# Fitting a helical minibinder to a bacteriophage protein

A tyrosine on a helix stood at the heart of the binding site, offering a broad aromatic surface beside a small alanine, a charged arginine and several polar side chains. The target was a bacteriophage protein from Pseudomonadota, and its partner was a 65-residue minibinder.

Target sequence: MHGAISLIPGVVRLRGFENDTHKTDVNGIPPHSVAMIVDGGDATEIAKTIALKKTPGSGTFGDTTINVRNHYGLSTPVRFSRPVDVPVYVELSITAFEGYTTLVGDRIKTAIAKYINTIVIGDNVYLARLYSPANLPGDEEGKTYDINSLKIGRSAHALAESNLKIAFNEAPVCNIDNINVVVT

Starting binder: SDEETARRIFEEAVAEDAEEASDRFFEEAKKRLGPKKARRFLIKYQEELEKLRAEAAERKRKKKQ

In silico complex, binder last:
Amino acid sequence: MHGAISLIPGVVRLRGFENDTHKTDVNGIPPHSVAMIVDGGDATEIAKTIALKKTPGSGTFGDTTINVRNHYGLSTPVRFSRPVDVPVYVELSITAFEGYTTLVGDRIKTAIAKYINTIVIGDNVYLARLYSPANLPGDEEGKTYDINSLKIGRSAHALAESNLKIAFNEAPVCNIDNINVVVT
Amino acid sequence: SDEETARRIFEEAVAEDAEEASDRFFEEAKKRLGPKKARRFLIKYQEELEKLRAEAAERKRKKKQ
């Protein structure tokens, strides 16, 4: 199922959750049900693919409902979700050395944004892991500065040196304009 | 010394969970050494921590085969 949905044109991120138990789980997923969360792609193509690929007899859970024909020709509801975007704001404080330019700063922002935008749906933004892309590993330009501190938040006014919790149906997103590199 | 303390925290974090080792290291280092030293040692160990996380993820992927 995951692989088939990933091939639909326009799908950029997806995550599947499955509740194989007899109880509603902590995410509100009903018993014996699958919850697909899909960023991008045509909703009808996603629903048709879920209907084709899911385990027969399993339920579907989500905030989007598309009716598709089942194996018996009956119109049945197929449910999935779109992720709720969580904007991530970043403040990076650096000490600049010889060779540092604003172009290096732009590359740092690009590396951080790329990392955040590829975090799996429902996974937290872990502060410590951002030090890797921020340091431009394997790049000579990464030697032109030292990182003093790194802070993140859901707004420019709530930056902290702490992880961001991301709900199972949320996707972290980072616009380069929301990254502030402070040179000291 | 701070170096010995940081290395012990690193080894404990890796032994506990190699995939989450950088996160565990950073939180514990902040407690024992303070935030400034924790950031310096996190950067120092960054390449090794990333390698260990990648290796742990590879082992997990092979278990699903």

At the outset, the binder's Phe26, on helix 2, and Arg39, Leu42 and Ile43, on helix 3, gathered around that tyrosine, Tyr131. Salt bridges joined binder Asp23 to target Arg129 and binder Arg39 to target Glu161. All structures and outcomes described here are predictions from a structural model, plausible but untested by experiment.

## 1. Lys31→Arg and Leu42→Val

The first candidate combined Lys31→Arg with Leu42→Val, and predicted binding was reduced. Lys31 had made no lasting contact, whereas Leu42 had rested against target Ala128 and Tyr131. Valine is shorter and less suited to a helix, but the candidate could not be placed reliably, so the cause remained uncertain. The starting design stayed the current lead.

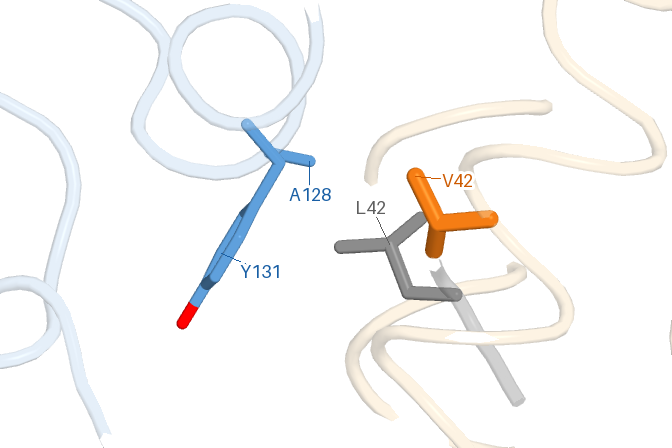
Leu42→Val beside target Ala128 and Tyr131, with the old side chain gray, the new one orange and target residues blue. Only one of the repeated predictions is pictured each time, with dashes for its possible hydrogen bonds; only those that persist from model to model count as bonds in the text.

## 2. Ser22→Ala and Ala54→Lys

With Ser22→Ala and Ala54→Lys, predicted binding was greatly improved. Residue 22 only grazed target Ala128 and Arg129 in either form, and residue 54 never engaged the target steadily. Elsewhere, Gln46 gained a hydrogen bond to target Ser132 and Glu50 settled against target Tyr115, while Arg39 lost its packing against target Asn148. The replaced residues' own contacts did not explain the gain. Both replacements were carried forward.

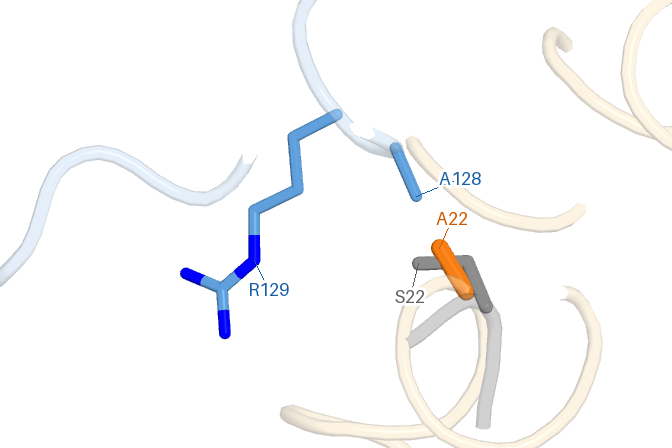
Ser22→Ala beside target Ala128 and Arg129.

## 3. Phe26→Trp and Arg53→Lys

The candidate bearing Phe26→Trp and Arg53→Lys was predicted to bind better. The larger ring kept contact with target Ala128 and Glu161 and also reached Leu127. Arg53 had lain against the like-charged target Arg129; lysine instead hydrogen-bonded to target Ser132, as did Glu50, although Glu19, Arg39 and Gln46 lost hydrogen bonds. Broader packing or eased repulsion may have helped, and both replacements entered the current lead.

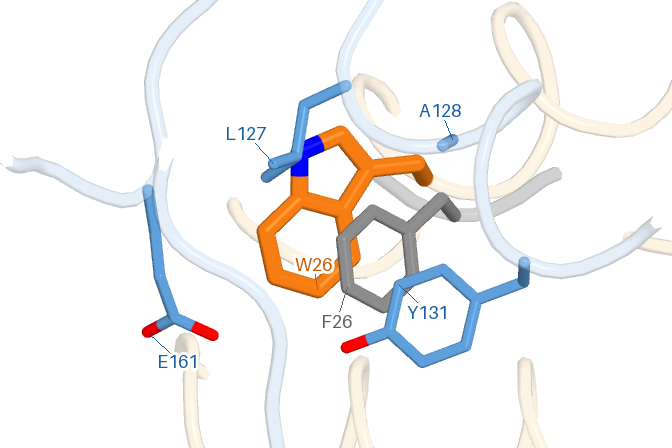
Phe26→Trp among target Leu127, Ala128, Tyr131 and Glu161.

## 4. Gln46→Ser and Glu47→Gln

Gln46→Ser together with Glu47→Gln sharply reduced predicted binding. Serine kept the contact with target Tyr131, added Ser132 and hydrogen-bonded to Asn135, while residue 47 newly met target Pro137. However, Glu50 and Lys53 lost their hydrogen bonds to target Ser132, and Lys53 now lay near the positive target Arg129. These costs may have outweighed the local gains, and the pair was dropped.

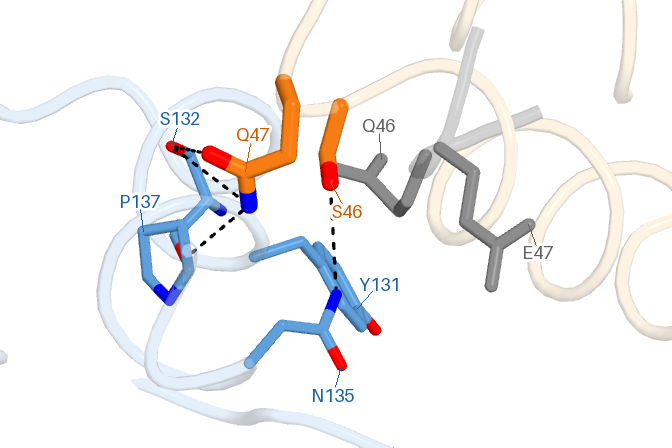
Gln46→Ser and Glu47→Gln with target Tyr131, Ser132, Asn135 and Pro137.

## 5. Glu20→Asp and Leu42→Met

After Glu20→Asp and Leu42→Met, the binder was predicted to bind far worse. In the current lead, loop residue Glu20 touched target Arg129, and Leu42 covered target Ala128 and Tyr131. A shorter acid or a more flexible hydrophobic chain might have loosened those contacts, but no dependable arrangement emerged to show this.

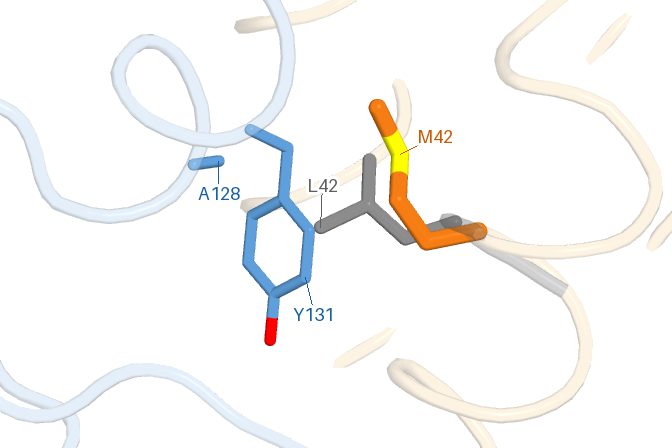
Leu42→Met, laid onto the earlier design's pose, beside target Ala128 and Tyr131.

## 6. Ala22→Ser and Trp26→Phe

Two reversions, Ala22→Ser and Trp26→Phe, left predicted binding essentially unchanged. Serine still met target Ala128, and phenylalanine reached the same target residues as tryptophan, although Lys53 lost its hydrogen bond. Neither Ala22 nor Trp26 therefore seemed indispensable in this setting, a caution against crediting them with the earlier gains. The current lead retained both.

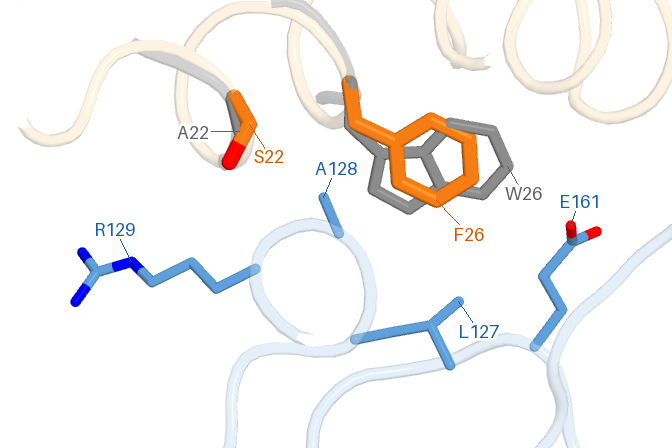
Trp26→Phe and Ala22→Ser with target Leu127, Ala128, Arg129 and Glu161.

## 7. Gln46→Ser and Lys53→Arg

Pairing Gln46→Ser with Lys53→Arg improved predicted binding. Serine again supplemented the contact with target Tyr131 by touching Ser132 and hydrogen-bonding to Asn135. Arg53 gave up lysine's hydrogen bond and lay against target Arg129; arginines can stack their flat ends despite sharing a charge. Glu19 regained a backbone hydrogen bond to that arginine, while Ile43 reached target Ile147 and Glu47 reached target Pro137.

Since serine had made the same contacts in candidate 4, the opposite outcomes pointed to its neighbours at positions 47 and 53. This candidate became the current lead.

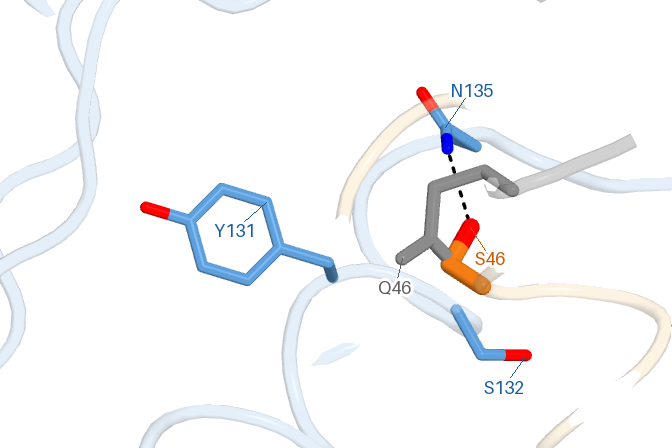
Gln46→Ser beside target Tyr131, Ser132 and Asn135.

## 8. Trp26→Phe and Ser46→Asn

When Trp26→Phe accompanied Ser46→Asn, predicted binding was much reduced. Phenylalanine held only target Ala128, losing Leu127 and Glu161. Asparagine held only target Ser132, losing Tyr131 and the bond to Asn135, and Glu50 no longer hydrogen-bonded to target Tyr115. Phenylalanine had been tolerated in candidate 6, which cast suspicion on asparagine without isolating its effect.

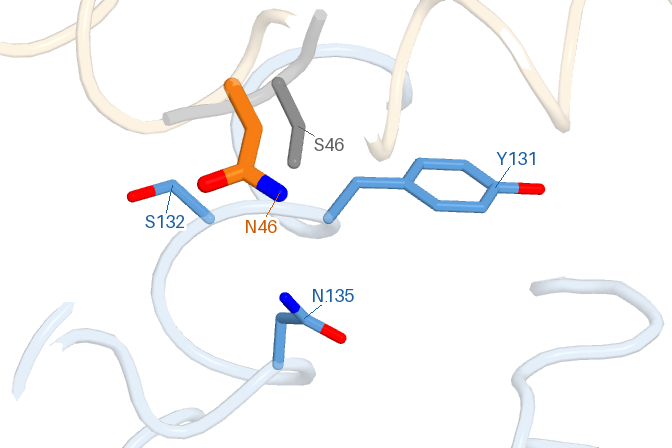
Ser46→Asn beside target Tyr131, Ser132 and Asn135.

## 9. Glu19→Met and Ala22→Pro

Glu19→Met and Ala22→Pro made no appreciable difference to predicted binding. Loop residue 19 lost its backbone hydrogen bond and merely brushed target Arg129, while proline sat more closely against target Ala128 and Arg129 than alanine had. The two effects may have cancelled, and the current lead stood.

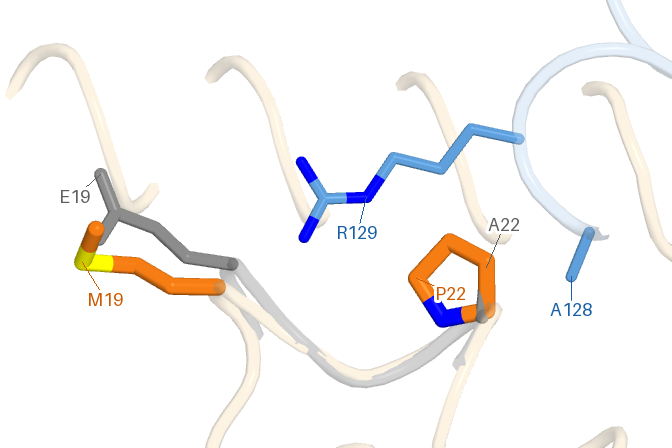
Ala22→Pro and Glu19→Met beside target Ala128 and Arg129.

## 10. Glu47→Asn and Glu50→Leu

A candidate with Glu47→Asn and Glu50→Leu was predicted to bind much worse. Residue 47 traded its contact with target Pro137 for a hydrogen bond to Ser132. Leucine still touched target Ser132 but lost both the packing and the hydrogen bond that Glu50 had made with target Tyr115. A hydrocarbon side chain cannot accept a bond from a tyrosine hydroxyl, which plausibly contributed.

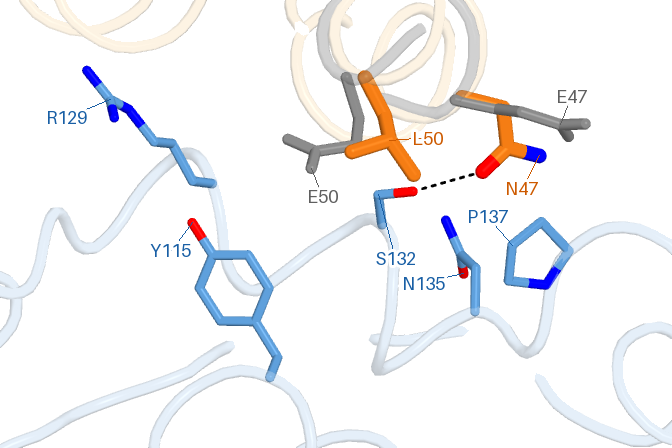
Glu50→Leu and Glu47→Asn with target Tyr115, Arg129, Ser132, Asn135 and Pro137.

## 11. Glu19→Arg and Ala22→Val

Introducing Glu19→Arg and Ala22→Val greatly reduced predicted binding. As in candidate 9, the backbone bond to target Arg129 vanished and residue 22 packed more closely, but this time Ser46 also lost its bond to target Asn135. The added positive charge near Arg129, or the branched valine, may have shifted the binder.

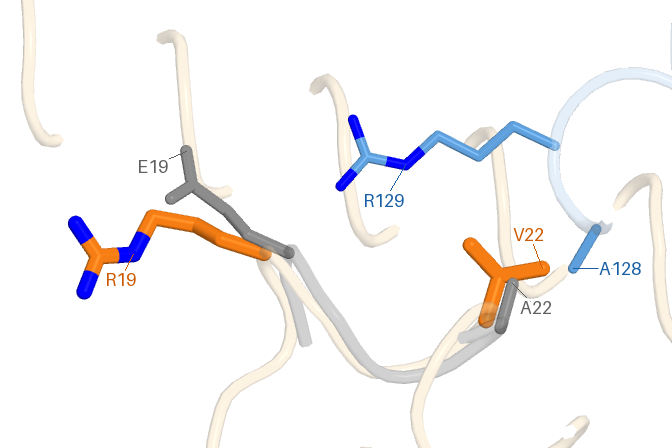
Ala22→Val and Glu19→Arg beside target Ala128 and Arg129.

## 12. Leu42→Thr and Glu50→Asp

With Leu42→Thr and Glu50→Asp, predicted binding was about the same. Threonine preserved the contacts with target Ala128 and Tyr131, so size and branching alone were unlikely to explain candidate 1. Aspartate kept target Ser132 but lost Tyr115, suggesting that negative charge at position 50 mattered more than that particular bond. Neither replacement was adopted.

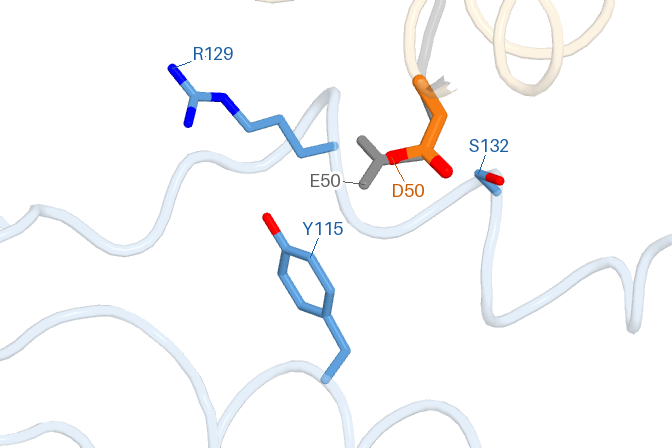
Glu50→Asp with target Tyr115, Arg129 and Ser132.

## 13. Glu50→Gln and Arg53→Ser

The combination of Glu50→Gln and Arg53→Ser was predicted to bind far worse. Glutamine hydrogen-bonded to target Ser132 but left Tyr115, and serine lost arginine's contact with target Arg129. Removal of the acid, loss of the arginine packing, or both could have been responsible.

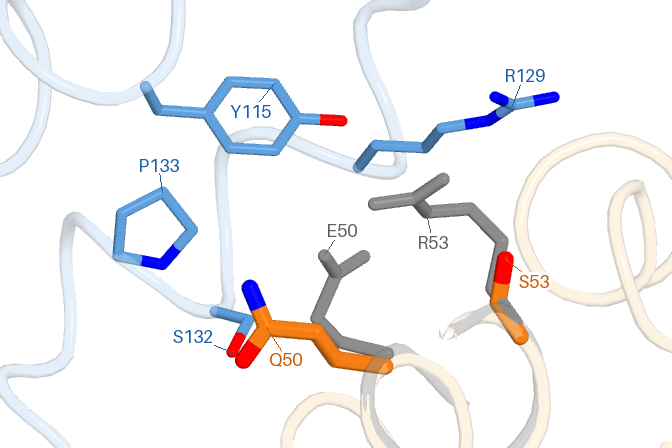
Glu50→Gln and Arg53→Ser with target Tyr115, Arg129, Ser132 and Pro133.

## 14. Ala22→Lys and Glu50→Thr

Following Ala22→Lys and Glu50→Thr, predicted binding was severely reduced. The modelled complex was too uncertain for new contacts to be read. By inference, lysine brought bulk and positive charge close to target Arg129, while threonine lacked the charge and reach of the glutamate that had bonded to target Tyr115.

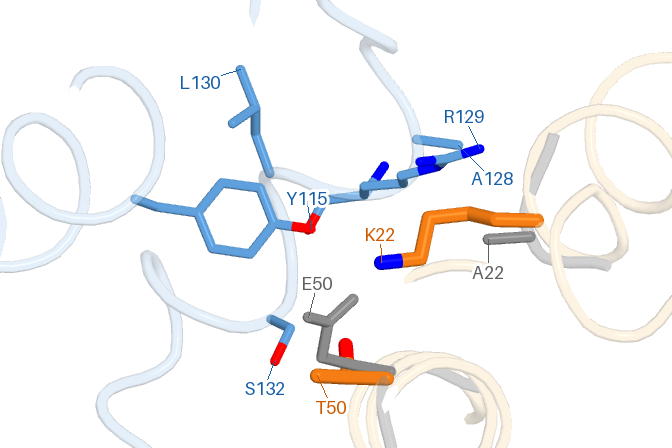
Glu50→Thr and Ala22→Lys, laid onto the earlier design's pose, with target Tyr115, Ala128, Arg129, Leu130 and Ser132.

## 15. Asp23→Gln and Glu50→Tyr

Asp23→Gln with Glu50→Tyr brought a large reduction in predicted binding. Asp23 had rested on target Tyr126 and formed a salt bridge with Arg129, which neutral glutamine could not reproduce. Tyrosine removed a second acid and added a bulky ring. Without a trustworthy placement, these explanations remained tentative.

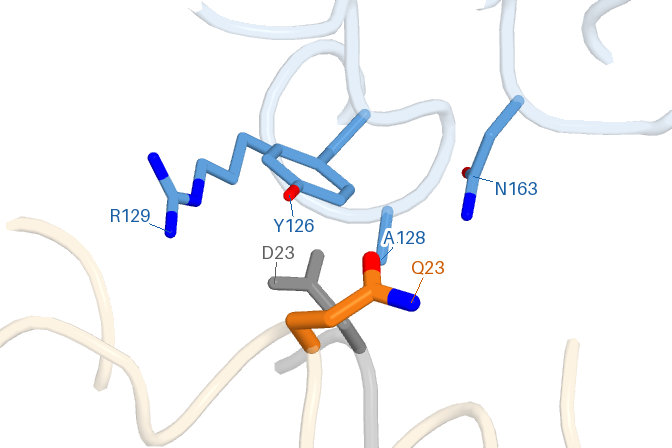
Asp23→Gln with target Tyr126, Ala128, Arg129 and Asn163.

## The resulting design and the site's preferences

Candidate 7 was the best overall and was predicted to bind far better than the starting design. It carried Ser22→Ala, Phe26→Trp, Gln46→Ser and Ala54→Lys.

Final binder: SDEETARRIFEEAVAEDAEEAADRFWEEAKKRLGPKKARRFLIKYSEELEKLRKEAAERKRKKKQ

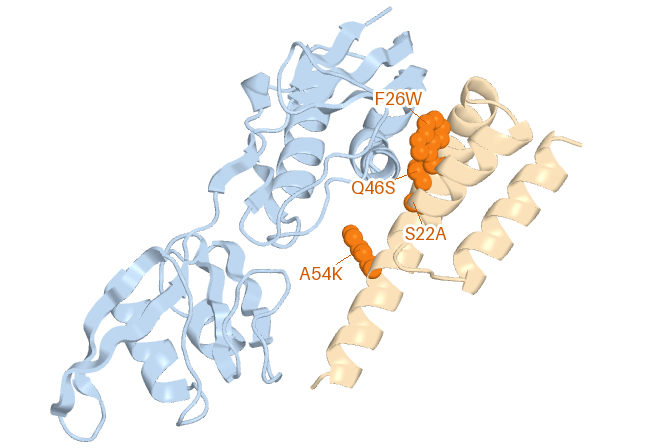
The final complex, with the target pale blue, the binder pale orange and side chains that differ from the start as orange spheres.

The predictions favored a packed core around target Ala128 and Tyr131, built from an aromatic residue at binder position 26, Leu42 (or threonine, in one pairing) and Ile43. Around it, Asp23 and Arg39 supplied complementary charges for target Arg129 and Glu161, although Arg39 and Ile43 were never varied. Further along helix 3, they favored Ser46 facing target Asn135 when accompanied by Glu47 and Arg53, and an acid at position 50 near target Tyr115 and Ser132.

The choices to avoid, each seen only in paired replacements, were neutral residues at positions 23 and 50, valine or methionine at 42, asparagine at 46, arginine at 19, and valine or lysine at 22, where alanine, serine and proline were tolerated.